An arginine on a helix of EACC1, the effector-associated constant component from an unclassified Streptomyces, was the most distinctive residue of this site: in the starting model, a nanobody met it with both salt bridges and hydrogen bonds. All structures here, and every change in binding, came from prediction and not from experiment.

Target sequence: MRVTLQIDGDSTEGDVRSLFEWLLLDRTIRREVRVEMTSSSLPLPGQQGAPLDLVSLVLGSGISAGSLGVSIASWRATRPQKPTITVERADGSKVTITGATRDEAQHLIEQLLEE

Starting nanobody, numbered sequentially and not by an antibody scheme: QVQLAETGGGLVQPGGARTLSCAASESVESFLFIGWYRQAPGKPRELVAEIGKNGSLDYGDSLKGRFTISRDNAANTVNLQMNNLAPEDTALYYCNAKTIRRLGLIEYWGQGTQVTVSS

The arginine was target Arg27, engaged by binder Glu50, Ser56 and Asp58 in CDR2. Binder Leu32 and Phe33 in CDR1 covered target Leu24 and Leu25, while Ile100 and Leu105 in CDR3 rested on target Phe20. Each round mutated the incumbent, the best design up to that point.

## Round 1

Per the model, Glu50 to Gln, Gly52 to Glu and Leu105 to Ile probably impaired recognition of the target severely. No reliable pose emerged. Glu50 had formed salt bridges with target Arg27 and Arg30, which a neutral amide cannot do. Gly52 had grazed target Leu25 and Arg27, and Leu105 had lain against Phe20 and Leu24. The blame could not be divided.

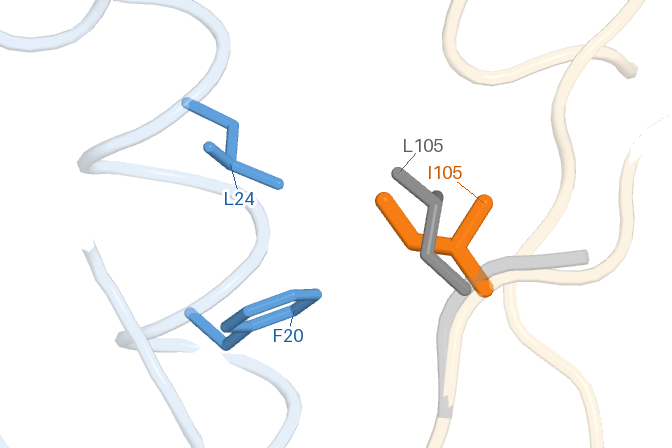
Leu105 to Ile, laid onto the earlier pose beside target Phe20 and Leu24, with the old side chain gray, the new one orange and target residues blue. Dashes in these pictures mark polar contacts in a single prediction; the text counts only contacts that most of the models share.

## Round 2

Honestly, the Gly52 to Phe mutant looked like a big step backward in the prediction. This mutation alone left no credible complex. With the glycine already close to target Leu25 and Arg27, there may have been no room for a ring.

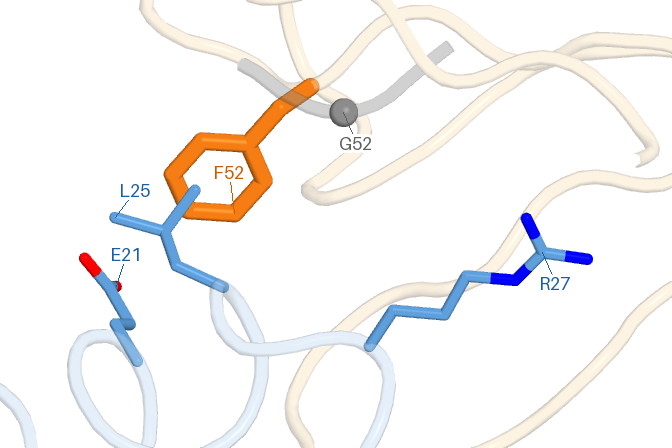
Gly52 to Phe, with target Glu21, Leu25 and Arg27.

## Round 3

Per the model, Phe33 to Tyr, Leu103 to Arg and Ile106 to Val probably boosted affinity, and all three were carried forward. Tyr33 kept the ring's contacts with target Leu24, Leu25 and Arg30 and added a hydrogen bond to the Leu24 backbone, though it no longer lay against Arg27. Neither CDR3 replacement held a steady contact, and binder Ile100 gained packing on target Arg17. The hydroxyl was a plausible source of the gain, but was not tested alone.

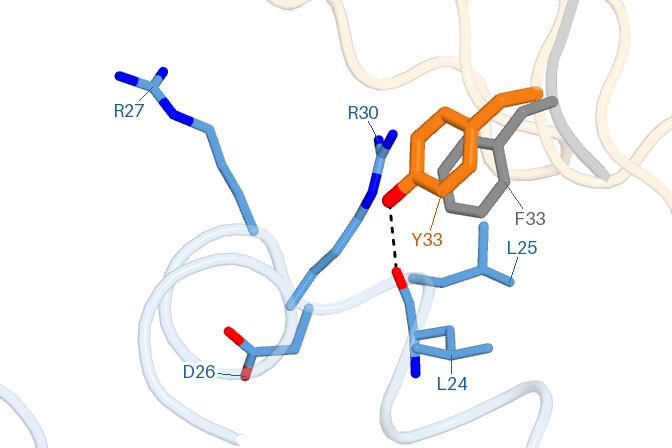
Phe33 to Tyr, with target Leu24, Leu25, Arg27 and Arg30.

## Round 4

Following Asn54 to Tyr, Lys98 to Gln and Ile100 to Trp, the binder was expected to hold the target less tightly. Position 54 stayed against target Leu25, and Gln98 replaced a like-charge approach to Arg30 with a hydrogen bond. Trp100 reached target Met37 but gave up the isoleucine's contact with Glu21 and its backbone hydrogen bond to Arg17. The indole may have been too bulky, though it was not isolated.

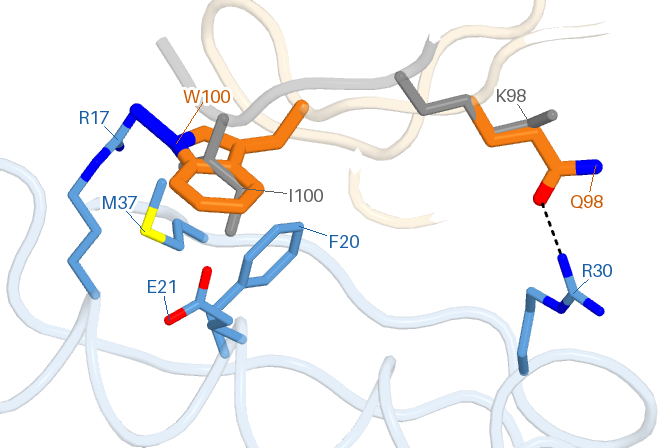
Ile100 to Trp and Lys98 to Gln, with target Arg17, Phe20, Glu21, Arg30 and Met37.

## Round 5

Following Tyr33 to Trp, Asp58 to Ile and Ile100 to Glu, the modelled complex showed badly impaired binding. Its pose became unreliable. The mutations removed the tyrosine hydroxyl and the charge that had paired with target Arg27 and Arg31, and put a carboxylate where isoleucine had touched Phe20 and Glu21. Any of these could have mattered.

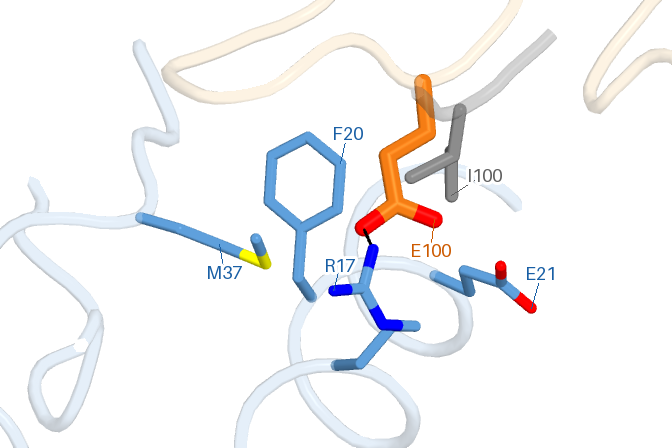
Ile100 to Glu, with target Arg17, Phe20, Glu21 and Met37.

## Round 6

Per the model, Tyr33 to Ala, Leu57 to Tyr and Arg102 to Asn probably impaired recognition greatly. The nanobody could not be placed with confidence. Leu57 and Arg102 had only brushed the target, so suspicion fell on stripping away the ring that covered target Leu24, Leu25 and Arg30.

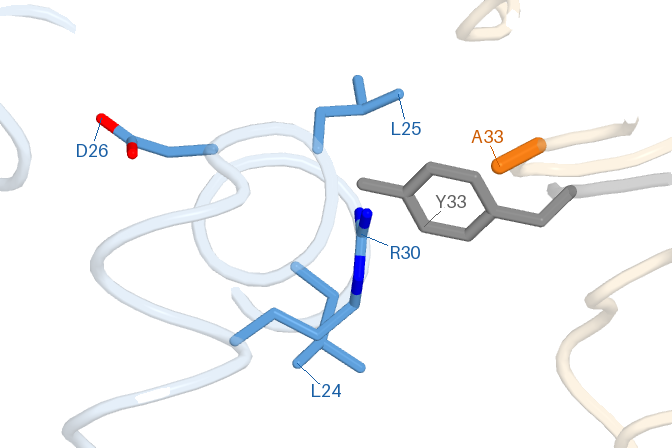
Tyr33 to Ala, with target Leu24, Leu25 and Arg30.

## Round 7

The Asn54 to Thr mutant looked like a step backward in the model. Both side chains sat against target Leu25. In CDR3, Ile100 lost its packing on target Arg17 while Arg101 gained a backbone hydrogen bond to it. These contacts offered no clear explanation.

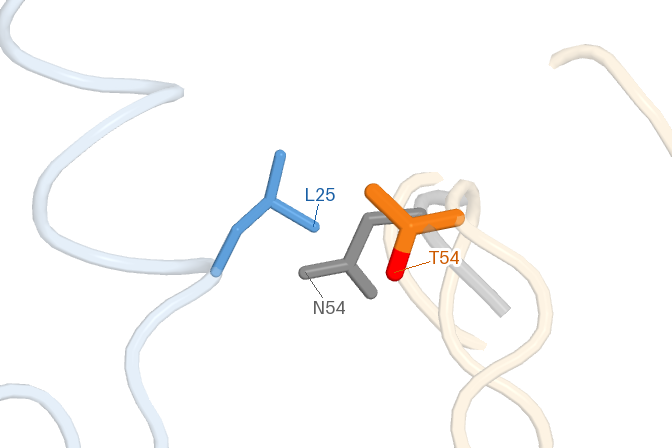
Asn54 to Thr, with target Leu25.

## Round 8

Per the model, Tyr33 to Leu, Arg102 to Gly and Val106 to Tyr probably did not alter affinity much, and the incumbent stayed. Leu33 still touched target Leu25 and Arg30 but lost Leu24, hydrogen bond included. Gly102 made a backbone hydrogen bond to target Arg17 and binder Arg103 settled on target Leu52, perhaps compensating. Tyr106 made no lasting contact.

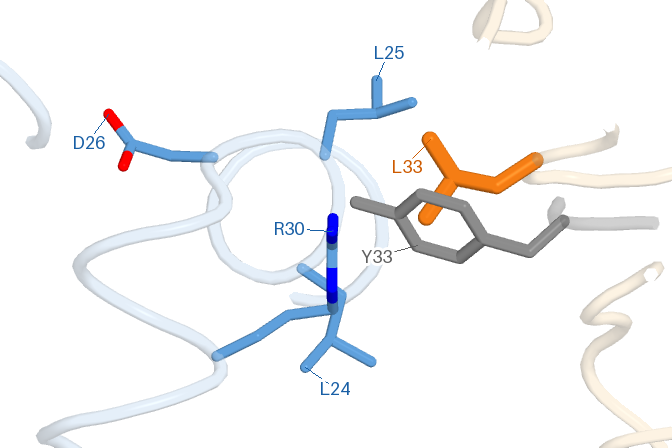
Tyr33 to Leu, with target Leu24, Leu25 and Arg30.

## Round 9

Following Leu57 to Pro, Lys98 to Met and Ile100 to Leu, the binder was predicted to bind about as tightly as the incumbent, which was retained. Pro57 remained peripheral, and Met98 removed the positive charge near target Arg30 but scarcely touched it. Leu100 kept target Phe20 and Glu21 and let go of Arg17, while binder Glu50 and Ser56 regained bonds to Arg27. Gains and losses may have cancelled.

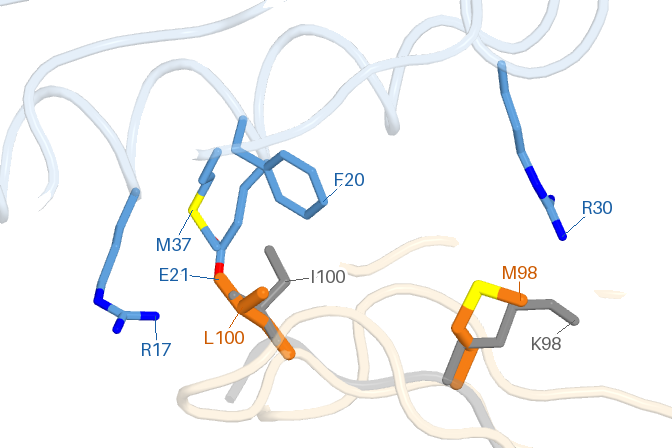
Ile100 to Leu and Lys98 to Met, with target Arg17, Phe20, Glu21 and Arg30.

## Round 10

Following Arg102 to Pro, the complex showed impaired binding in the prediction. Both residues skimmed target Met37 and Leu52, and only a faint contact with Glu13 vanished. Since glycine had been tolerated here alongside other mutations, proline's rigid backbone and missing amide hydrogen seemed likelier causes than the lost charge.

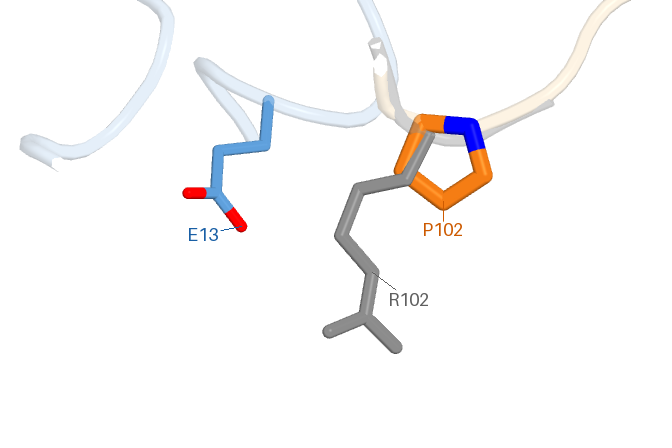
Arg102 to Pro, with target Glu13.

## Round 11

Per the model, Tyr33 to Leu, this time alone, probably impaired recognition. Leucine again lost both the packing and the hydrogen bond at target Leu24. Salt bridges from binder Lys53 to target Glu21 and from Asp58 to Arg31 also disappeared. The companion mutations in round 8 had apparently masked a cost.

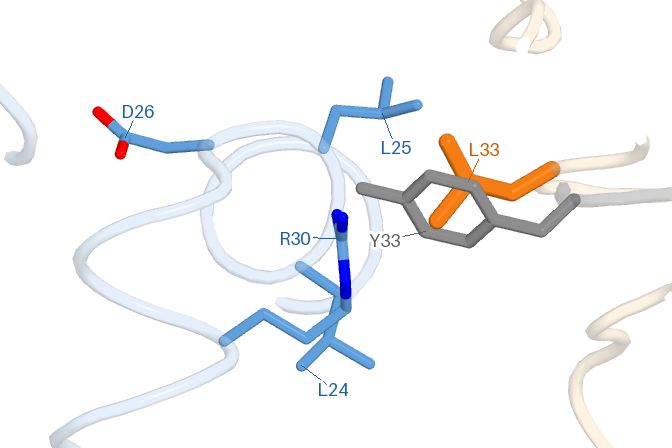
Tyr33 to Leu as a single mutation, with target Leu24, Leu25 and Arg30.

## Round 12

Honestly, the mutant combining Tyr33 to His, Ile100 to Val and Gly104 to Ala looked like a major step backward in the model. It had no dependable pose. Histidine is shorter than tyrosine and may have missed the target Leu24 backbone. Valine trimmed the side chain on target Phe20, and alanine added a methyl where glycine had skirted Phe20 and Met37. No single cause could be assigned.

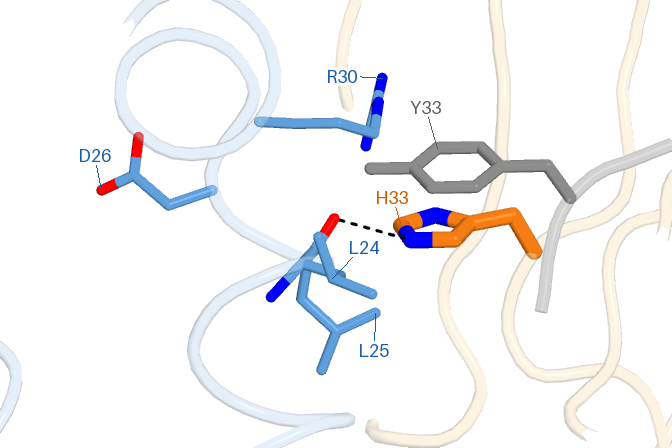
Tyr33 to His, with target Leu24, Leu25 and Arg30.

## Round 13

Per the model, Asp58 to His probably left affinity about where it was, and it was not adopted. Histidine still leaned on target Arg27, without the salt bridges to Arg27 and Arg31. Those charge pairs evidently added little, perhaps because they were exposed to water.

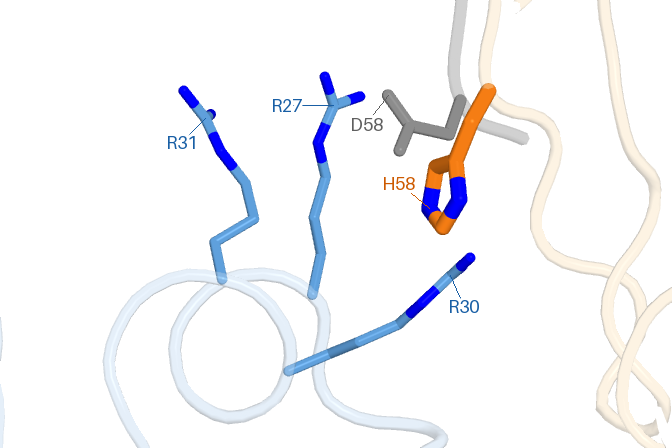
Asp58 to His, with target Arg27, Arg30 and Arg31.

## Round 14

Following Glu50 to Trp, Lys53 to Ile and Ile100 to Glu, the binder was expected to bind far less tightly. No trustworthy complex was found. Glu50 had paired with target Arg30 and Lys53 with target Glu21, and neither replacement could do so. As in round 5, Glu100 would have brought like charge toward Glu21, though again it was not tested alone.

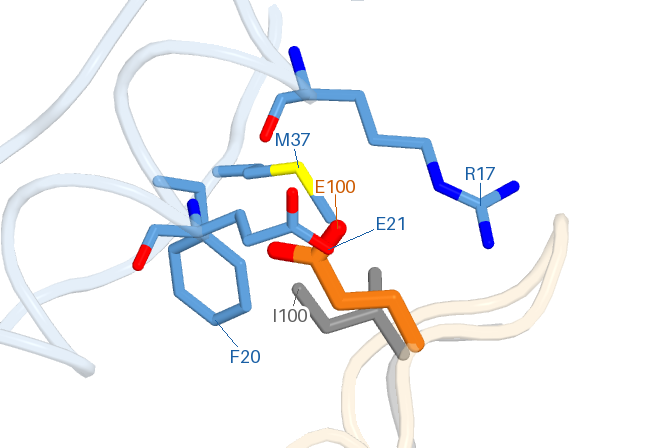
Ile100 to Glu, laid onto the earlier pose beside target Arg17, Phe20 and Glu21.

## Round 15

Following Tyr33 to Glu, the predicted complex showed impaired binding. Glu33 formed salt bridges with target Arg27 and Arg30 but abandoned Leu24 and Leu25, and the pose shifted. Binder Leu32 slid off target Glu21 and Leu24, and Glu50 lost its bridge to Arg30. New charge pairs apparently could not replace a ring on the leucines.

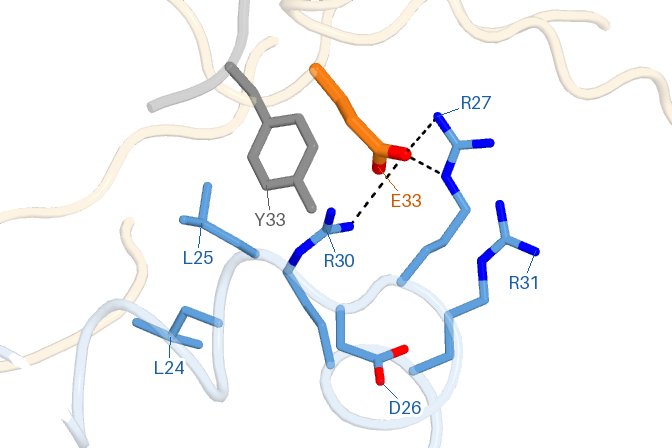
Tyr33 to Glu, with target Leu24, Leu25, Arg27 and Arg30.

## Round 16

Per the model, Leu32 to Thr, Arg101 to Ile and Gly104 to Leu probably impaired recognition drastically. The pose was too uncertain to read. Threonine offered less nonpolar surface to target Glu21, Leu24 and Leu25, and Leu104 may have crowded Phe20 and Met37. Arg101 had only grazed Met37. Their effects could not be separated.

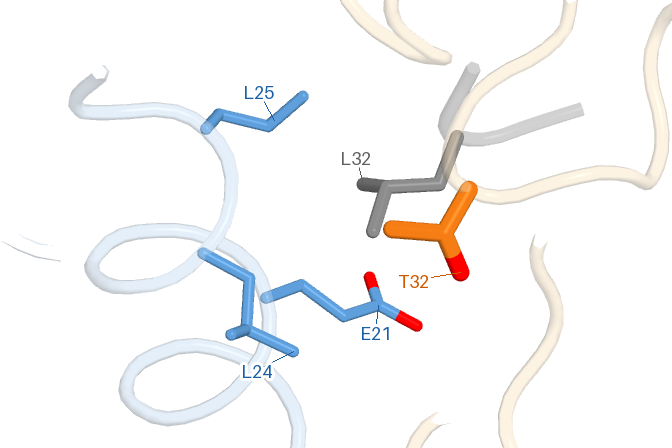
Leu32 to Thr, with target Glu21, Leu24 and Leu25.

## Round 17

The Ile100 to Val mutant looked like an improvement in the model and became the incumbent. Valine kept the backbone hydrogen bond to target Arg17 and the packing on Arg17, Phe20 and Glu21. Binder Tyr33, Glu50 and Ser56 regained contacts with target Arg27, while Asp58 lost its bridge to Arg31. The smaller side chain may have let the nanobody seat better. Valine alone therefore did not explain round 12.

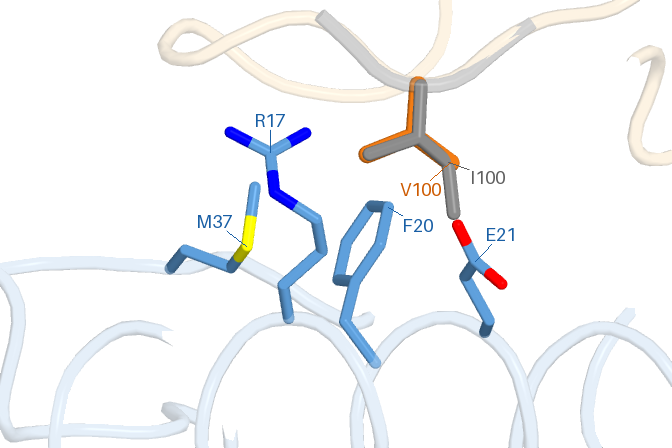
Ile100 to Val, with target Arg17, Phe20 and Glu21.

## What the target wanted

The best design carried Phe33 to Tyr, Ile100 to Val, Leu103 to Arg and Ile106 to Val. Its predicted binding was far better than the start's, with moderate confidence in the interface.

Final sequence: QVQLAETGGGLVQPGGARTLSCAASESVESFLYIGWYRQAPGKPRELVAEIGKNGSLDYGDSLKGRFTISRDNAANTVNLQMNNLAPEDTALYYCNAKTVRRRGLVEYWGQGTQVTVSS

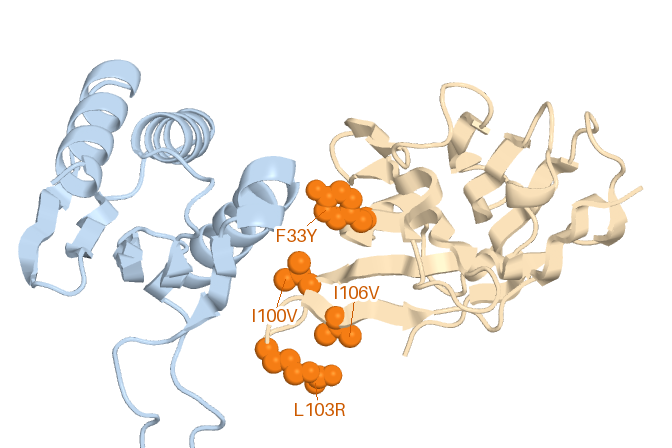
The final complex, with the target pale blue, the binder pale orange and side chains that differ from the start as orange spheres.

The predictions favored nonpolar cover for target Phe20, Leu24 and Leu25, supplied by binder Leu32, Tyr33, Val100 and Leu105. Position 33 did best with tyrosine, which both packed and hydrogen-bonded to the Leu24 backbone. Position 100 did best with a compact, branched, nonpolar side chain.

Around that patch, the favored design paired binder Glu50 with target Arg27 and Arg30, Ser56 with Arg27, Lys53 with Glu21 and Arg102 with Glu13. These pairs were not individually shown to be essential, and the charge on Asp58 appeared dispensable.

The predictions argued against Phe at binder position 52, Leu or Glu at 33, Thr at 54 and Pro at 102. Replacing Glu50 or Gly104, or putting Glu at 100, also warranted caution, although those fared badly only in combinations and were never tried alone.